# Mutating an antibody Fv against an archaeal Clan AA aspartic protease

The starting design was an antibody Fv whose heavy and light chains sat on a patch of strands and loops in an archaeal Clan AA aspartic protease. Every structure and binding effect described here was predicted by computation, and none was measured. Residues are numbered sequentially along each chain, and those not marked heavy or light belong to the target.

Target sequence: MKGFFRLGSPIIELKIEGRKVEALLDTGFNGHILLPNSIIQELGLDQIGISDYVTASGDNSFTKVYAGKILFLEEEIEVPILSTDADFALAGMELFDSCKIMIERKKEIVEVVKSR

Starting design: VH: DVQLQESGPSLVKPSQTLSLTCSVTGDSIRSSLNSWIRKFPGNRLEYMGFVLGRGFTLYNPSLKSRISITRDTSKNQYYLDLNSVTTEDTATYYCANGAGRYWGQGTLVTVSA VL: DIVLTQSPATLSVTPGNSVSLSCRASQSVENVLHWYQQKSHESPRLLIKYATELLSGIPSRFSGSGSGTDFTLSINSVETEDFGMYFCQQNNGLPITFGGGTKLEIK

Co-folded model of the target and the binder:
Amino acid sequence: MKGFFRLGSPIIELKIEGRKVEALLDTGFNGHILLPNSIIQELGLDQIGISDYVTASGDNSFTKVYAGKILFLEEEIEVPILSTDADFALAGMELFDSCKIMIERKKEIVEVVKSR
Amino acid sequence: DVQLQESGPSLVKPSQTLSLTCSVTGDSIRSSLNSWIRKFPGNRLEYMGFVLGRGFTLYNPSLKSRISITRDTSKNQYYLDLNSVTTEDTATYYCANGAGRYWGQGTLVTVSA
Amino acid sequence: DIVLTQSPATLSVTPGNSVSLSCRASQSVENVLHWYQQKSHESPRLLIKYATELLSGIPSRFSGSGSGTDFTLSINSVETEDFGMYFCQQNNGLPITFGGGTKLEIK
Repeated sequence: MKGFFRLGSPIIELKIEGRKVEALLDTGFNGHILLPNSIIQELGLDQIGISDYVTASGDNSFTKVYAGKILFLEEEIEVPILSTDADFALAGMELFDSCKIMIERKKEIVEVVKSR
Repeated sequence: DVQLQESGPSLVKPSQTLSLTCSVTGDSIRSSLNSWIRKFPGNRLEYMGFVLGRGFTLYNPSLKSRISITRDTSKNQYYLDLNSVTTEDTATYYCANGAGRYWGQGTLVTVSA
Repeated sequence: DIVLTQSPATLSVTPGNSVSLSCRASQSVENVLHWYQQKSHESPRLLIKYATELLSGIPSRFSGSGSGTDFTLSINSVETEDFGMYFCQQNNGLPITFGGGTKLEIK
């Protein structure tokens, strides 16, 4: 899988429920996919539960968890998708489990492959 | 055509681990929500949890200390392990897939000394 | 936990008449409420998702309404195959919960 840079940030293209979605490759996001609410509604994703998480202030919060089928490294998989009010998507470290990520900032290269 | 079938013991002793298998045909568990639900005597349903193809799980908090839901995508099977059972865990156990669209026939598990 | 209270517990009806089954949530579940049917010796069957969306293959005599805390499953002109248990389920709170059920039986 090859990504690109946009405004200095690494972007990958995901295919979610048959649609192309650009996501920021975010090594600080400890989930699979974070998706704008508008894209979740457009895709008609099923809500599969509620997940709790602790904010930076230590408070508990709850967020809706959706399910989506993605084509990732030539494999169709169903992954959890969290919602955001932001207008951009994130791809997080749980999606890249067992992957090698190569980023060359100066050459603007982003690559993701299965780890040995 | 999607079919689910539960398998495992029908009788488990208290303090043991209840272990069940769901075998799925007609669709891949890799691309599905794979859940376990149980029905107690008296028709009360309890949602136990699910596993996605990549191993993400969500459990009922009341069971979280004793439940494990796992999968083997190469066998197209997923599993329930419920530790430290008591007679209160006597129920009919269902596997379900496709967000409740497809269900197994259910298997009665009795927890008795 | 979000408690779903279904009423009545038992509903006796003559085939051909219409009925409504109630599900009340202890707090708002928005529209994330689903209806299941379970006949004797069968597995549950999903009828309606998101309060109002009838699944493919379910007869059009079934319909759902409501949002927030008050939900209704309606069956126009009940047929003999409709007798059995009906459960509501919510997915907007942790844990996911079911109602206690309504038994629909012949009068």

The heavy chain lay along the target strand from E75 to P80. Heavy R30 in CDR-H1 rested against E75 and I77, formed a salt bridge with E75 and made a backbone-to-backbone hydrogen bond with E78, while heavy S31 touched K69. In CDR-H2, heavy L52 covered E78, V79 and P80, heavy R54 met I77 and the backbone of L95, and heavy F56 leaned on P80. Heavy L33 and heavy F50 both contacted I48.

The light chain gathered around Q47, with light V32 lying against it and light Y50, N91 and N92 hydrogen-bonding to it. Light E30 formed a salt bridge with K64.

## Trial 1: light L94W

Light L94W, in CDR-L3, was predicted to impair binding severely. The leucine had only grazed I50, and with tryptophan the complex could not be modelled reliably. The much larger ring may not have fitted beside this strand.

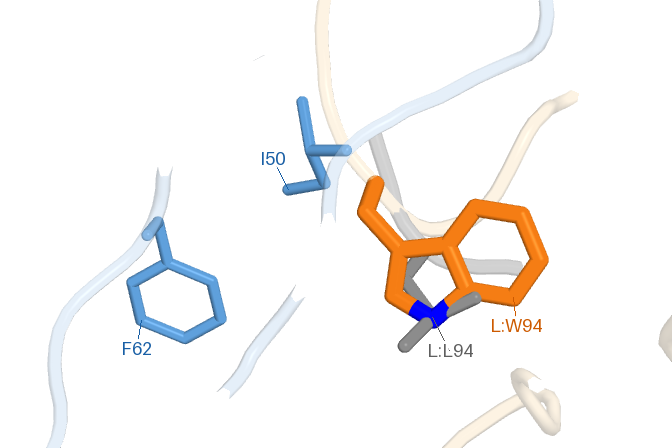
Light L94W near target I50 and F62, with the old side chain gray, the new one orange and target residues blue. In every panel, a dashed line is a polar contact in that particular model; a bond that most other predictions lack is treated as absent in the text.

## Trial 2: heavy S32H, R54H and F56Y

The predicted effect of heavy S32H, R54H and F56Y was strongly negative. Heavy S32 had brushed E78, heavy R54 had reached I77 and the L95 backbone, and heavy F56 had rested on P80. The variant had no dependable placement on the target, so blame could not be assigned among the mutations.

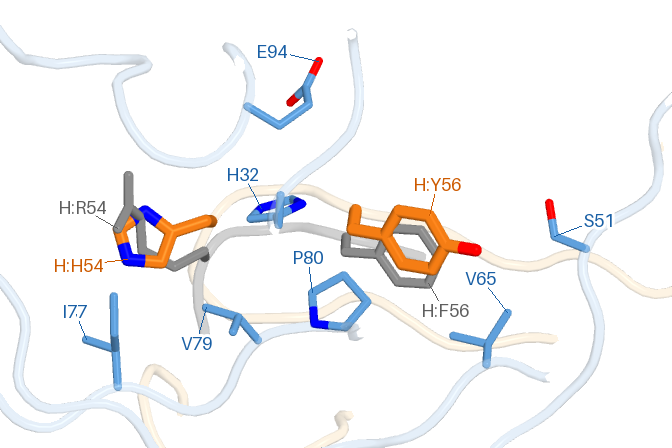
Heavy R54H and F56Y with target residues including H32, I77, V79 and P80.

## Trial 3: light N92Q

Light N92Q was predicted to be highly damaging. The asparagine, in CDR-L3, had hydrogen-bonded to Q47, whereas the glutamine variant gave no trustworthy structure. Glutamine carries the same amide one carbon farther out, which suggests that reach mattered here.

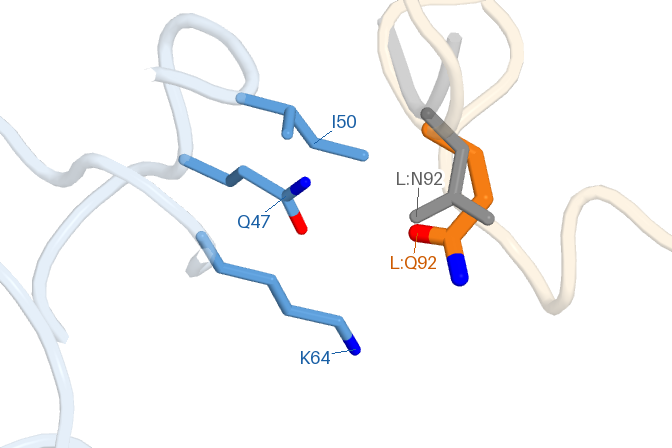
Light N92Q beside target Q47, I50 and K64.

## Trial 4: heavy F50Y and L52Q

Together, heavy F50Y and L52Q were predicted to impair binding greatly. The original CDR-H2 residues had covered I48 and the stretch from E78 to P80, and the variant's position on the target was uncertain. Both mutations brought polar groups to largely nonpolar contacts, a plausible cost, though either could have been responsible.

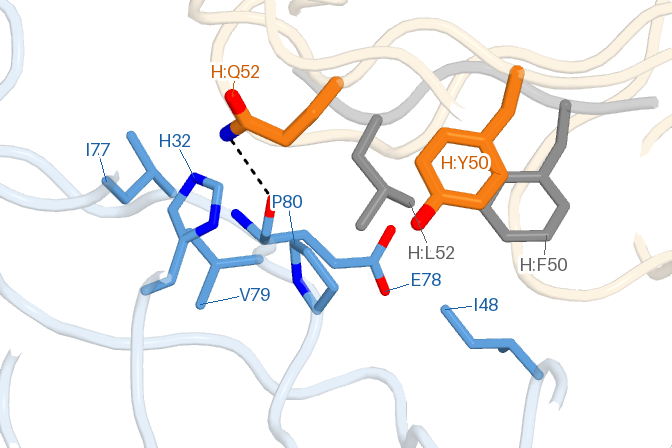
Heavy F50Y and L52Q with target residues including I48, E78, V79 and P80.

## Trial 5: heavy R30L and F56W

For heavy R30L and F56W, the predicted effect was positive. Leucine gave up the salt bridge with E75 but kept the packing against E75 and I77 and the backbone bond with E78. Tryptophan stayed on P80 and also reached H32 in a target loop. The broader ring may have buried more surface, although the mutations were not tested separately. Both were carried forward in the best design so far.

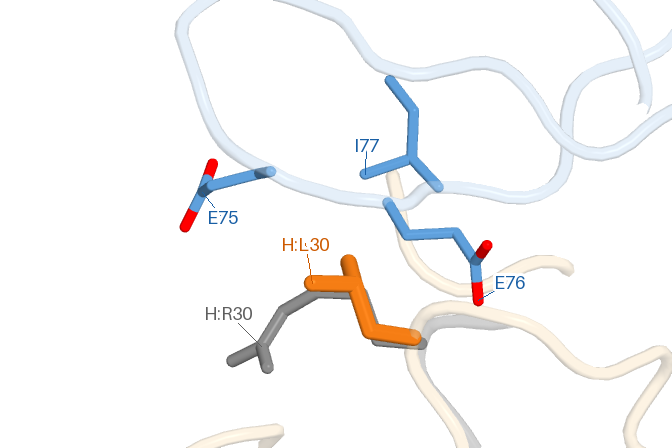
Heavy R30L alongside target E75, E76 and I77.

## Trial 6: heavy A99N

Heavy A99N, in CDR-H3, was predicted to improve binding. Alanine had scarcely reached D46, while asparagine lay against it and formed a hydrogen bond. An amide can donate a hydrogen bond to a carboxylate, which probably explains the gain. The mutation joined the best design so far.

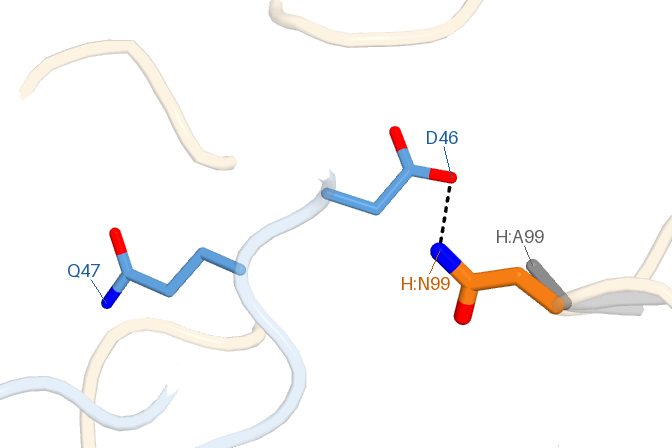
Heavy A99N next to target D46 and Q47.

## Trial 7: heavy R54Y and light E30V

Pairing heavy R54Y with light E30V had a strongly negative predicted effect, and no reliable complex emerged. Valine could not replace the salt bridge from light E30 in CDR-L1 to K64. Tyrosine put a rigid ring where a flexible arginine had met I77 and L95. Either change might have unsettled the interface.

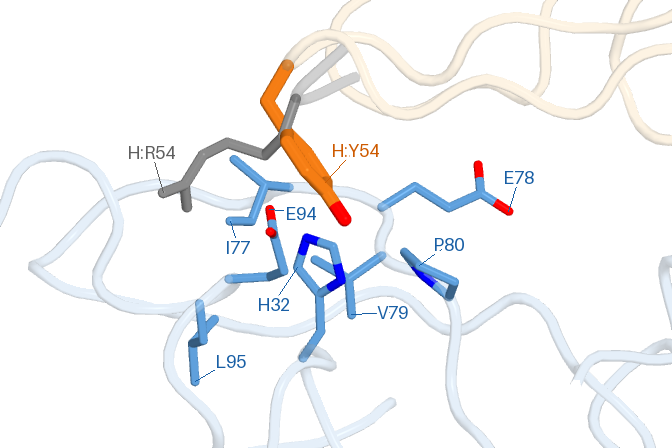
Heavy R54Y with target residues including I77, E78, V79 and L95.

## Trial 8: heavy L30S, R54K and W56F

Heavy L30S, R54K and W56F were predicted to be damaging as a set. Serine kept the backbone bond with E78 but lost the packing on E75 and I77, and phenylalanine held P80 but no longer reached H32. Lysine stayed against I77, trading the bond to L95 for a salt bridge with E75. Heavy S31 also lost a contact it had by then made with E76. The new charge pair apparently did not make up for the lost contacts.

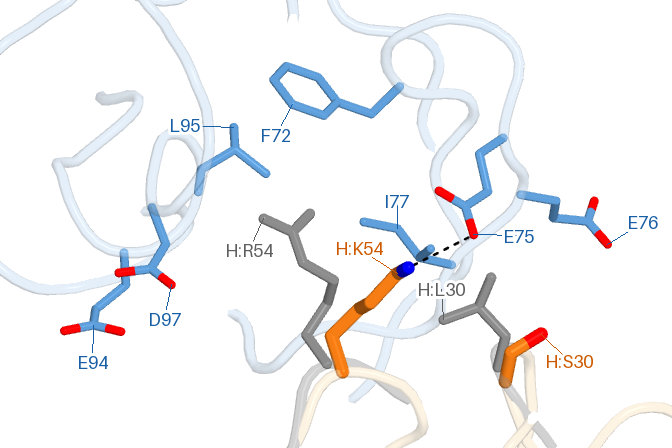
Heavy L30S and R54K with target residues including E75, E76, I77 and L95.

## Trial 9: light N91S

On its own, light N91S in CDR-L3 was predicted to impair binding. In the best design so far, the asparagine hydrogen-bonded with Q47, both through its own backbone and to the target's, and lay against I48. Serine only skimmed Q47, I48 and G49. Light Y50 gained packing on D46, but in this setting that seemed too little compensation.

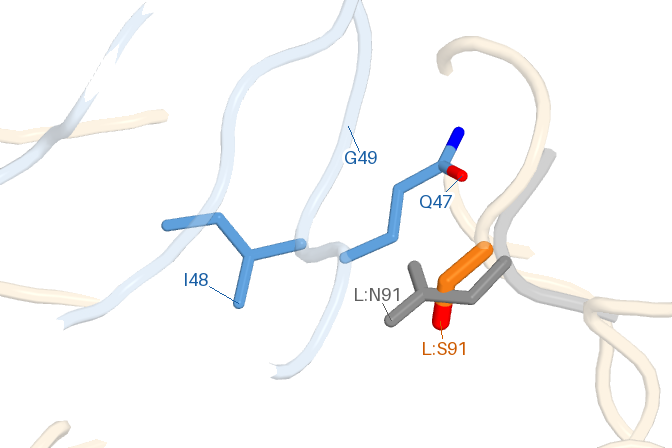
Light N91S facing target Q47, I48 and G49.

## Trial 10: light E53T

Light E53T was predicted to be tolerated, leaving binding about the same. Neither side chain at this CDR-L2 position had a lasting contact with the target, which fits the neutral result. Light Y50 again settled against D46, but the mutation was not kept.

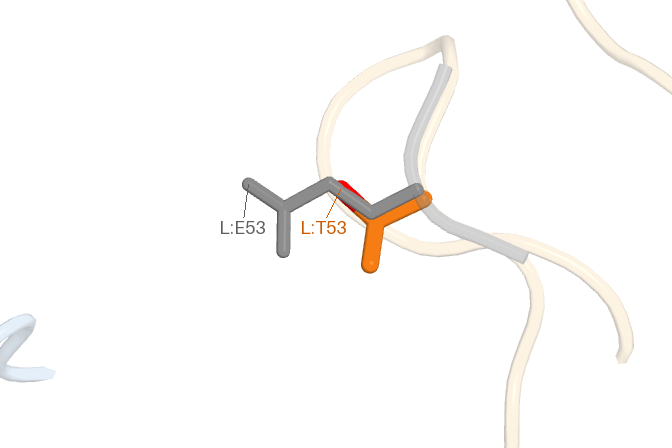
Light E53T, with no target residue close enough to be drawn.

## Trial 11: light Y50H, N91S and I96E

The combination of light Y50H, N91S and I96E was predicted to be very damaging. Histidine kept a hydrogen bond that the tyrosine had been making to D46 and packed there, but lost the bond to the Q47 backbone. Serine again made only glancing contacts. Glutamate, like the isoleucine before it, hardly touched I48. A looser hold on Q47 and a charge near nonpolar I48 may both have contributed.

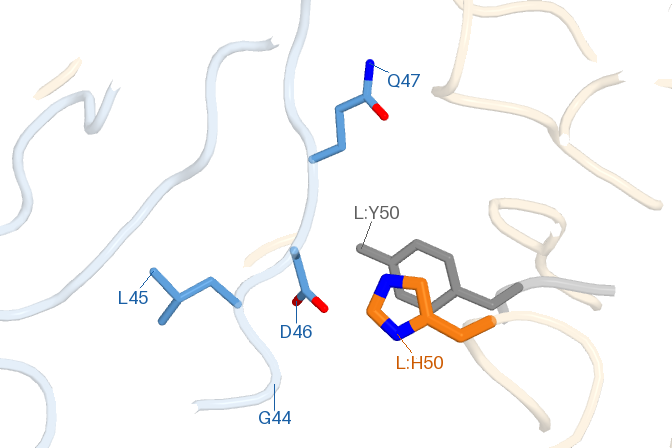
Light Y50H near target G44, L45, D46 and Q47.

## Trial 12: heavy S31Q, heavy N99Q and light N92G

The predicted effect was negative for heavy S31Q and N99Q combined with light N92G. Heavy Q31 added a hydrogen bond to E76, and light Y50 gained packing on D46. However, heavy Q99 touched D46 without hydrogen-bonding, and light G92 lost the bond to Q47. Asparagine's length seemed to suit both of those positions, although their separate costs were unknown.

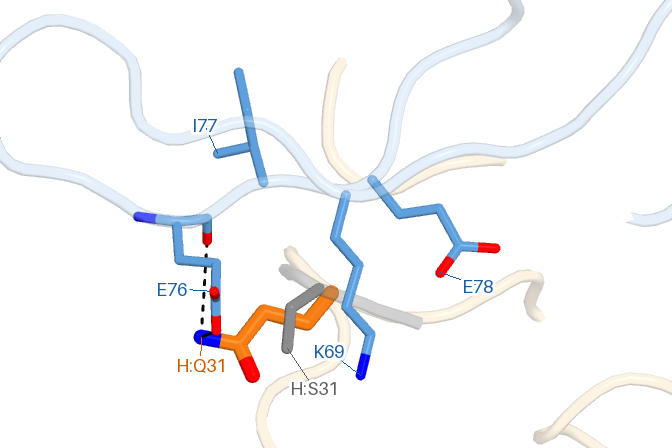
Heavy S31Q with target K69, E76, I77 and E78.

## Trial 13: heavy R54S, light N91S and light P95A

Heavy R54S with light N91S and P95A was predicted to be highly advantageous. Heavy S54 gave up arginine's contacts with I77 and L95, lay against V79 and hydrogen-bonded to the E78 backbone, including through its own backbone. Light S91 kept a backbone bond to Q47, and light position 95 had no stable target contact before or after. Elsewhere, heavy L52 gained packing on I48, light Y50 on D46 and light L94 on I50.

A small polar residue at heavy 54 may have let CDR-H2 pair closely with the strand. Light N91S had been unfavorable alone, so the gain probably came from the other mutations or from the combination. All three entered the best design so far.

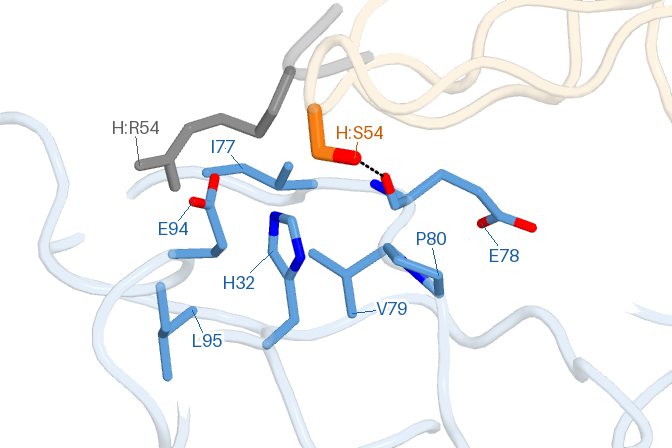
Heavy R54S with target residues including I77, E78, V79 and L95.

## Trial 14: heavy G53P and S54G

Heavy G53P and S54G were predicted to impair binding sharply. Proline pressed against E78, which glycine had only brushed, but heavy G54 lost the serine's hydrogen bonds and its contact with V79. Heavy L30 also came away from E75, I77 and E78. Stiffening one position while loosening the next may have reshaped CDR-H2 and displaced the neighboring loop.

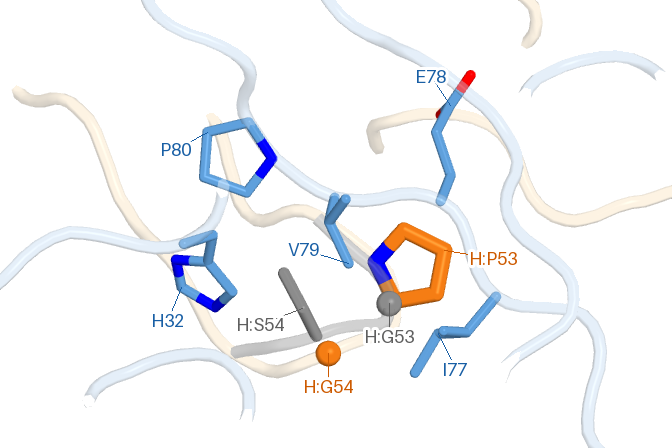
Heavy G53P and S54G with target residues including I77, E78, V79 and P80.

## Trial 15: heavy F50Y and G53R

With heavy F50Y and G53R, the predicted effect was strongly negative. Tyrosine stayed on I48 and added a hydrogen bond to its backbone. Arginine made only faint contact with E76 and E78, forming no salt bridge. Heavy L30 again lost its hold on the strand. Since this followed both replacements of heavy G53, the loop may have needed glycine there, though neither was tested alone.

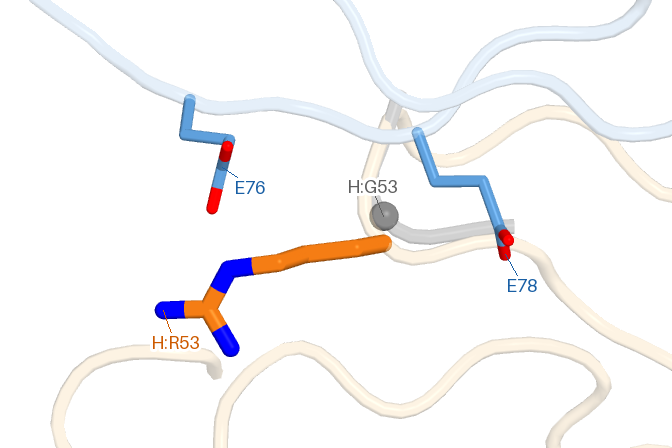
Heavy G53R near target E76 and E78.

## The final design

The overall best came from trial 13. It carried heavy R30L, R54S, F56W and A99N with light N91S and P95A, had a confidently modelled interface, and was predicted to bind far better than the start.

Final design: VH: DVQLQESGPSLVKPSQTLSLTCSVTGDSILSSLNSWIRKFPGNRLEYMGFVLGSGWTLYNPSLKSRISITRDTSKNQYYLDLNSVTTEDTATYYCANGNGRYWGQGTLVTVSA VL: DIVLTQSPATLSVTPGNSVSLSCRASQSVENVLHWYQQKSHESPRLLIKYATELLSGIPSRFSGSGSGTDFTLSINSVETEDFGMYFCQQSNGLAITFGGGTKLEIK

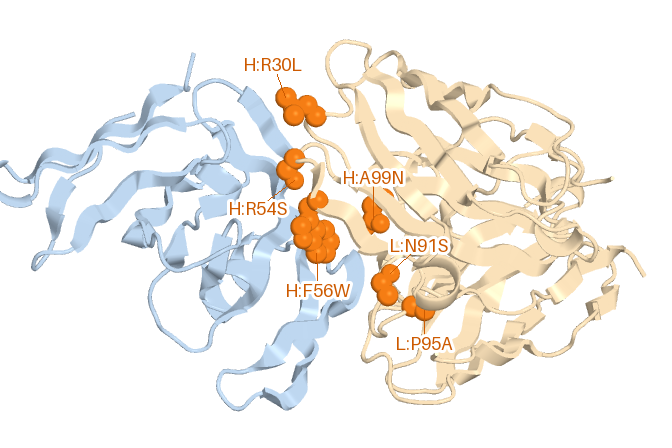
The whole final complex, with the target pale blue, the binder pale orange and side chains that differ from the start as orange spheres.

## What this target wants from a binder

Along the strand from E75 to P80, the predictions favored backbone pairing surrounded by nonpolar packing. Heavy L30 and the small, polar heavy S54 bonded to the E78 backbone, with glycine retained at heavy 53. Heavy L52 covered the strand, and the broad ring of heavy W56 spanned H32, V65 and P80. Nearby, I48 took hydrophobic contacts from heavy L33, F50 and L52, while light L94 met I50 and F62.

At the D46 and Q47 loop, the predictions favored well-placed hydrogen bonds from light Y50, light N92 and the backbone of light 91, with acidic light E30 facing K64. Asparagine at heavy 99 helped when introduced, although its bond to D46 was not among the final contacts.

The predictions argued against tryptophan at light 94 and glutamine at light 92. Less certainly, because the mutations came in groups, they disfavored rings at heavy 54, replacement of heavy G53, added polarity at heavy 50 and 52, and loss of the K64 salt bridge. A new hydrogen bond or charge pair was generally not enough when established contacts were lost with it.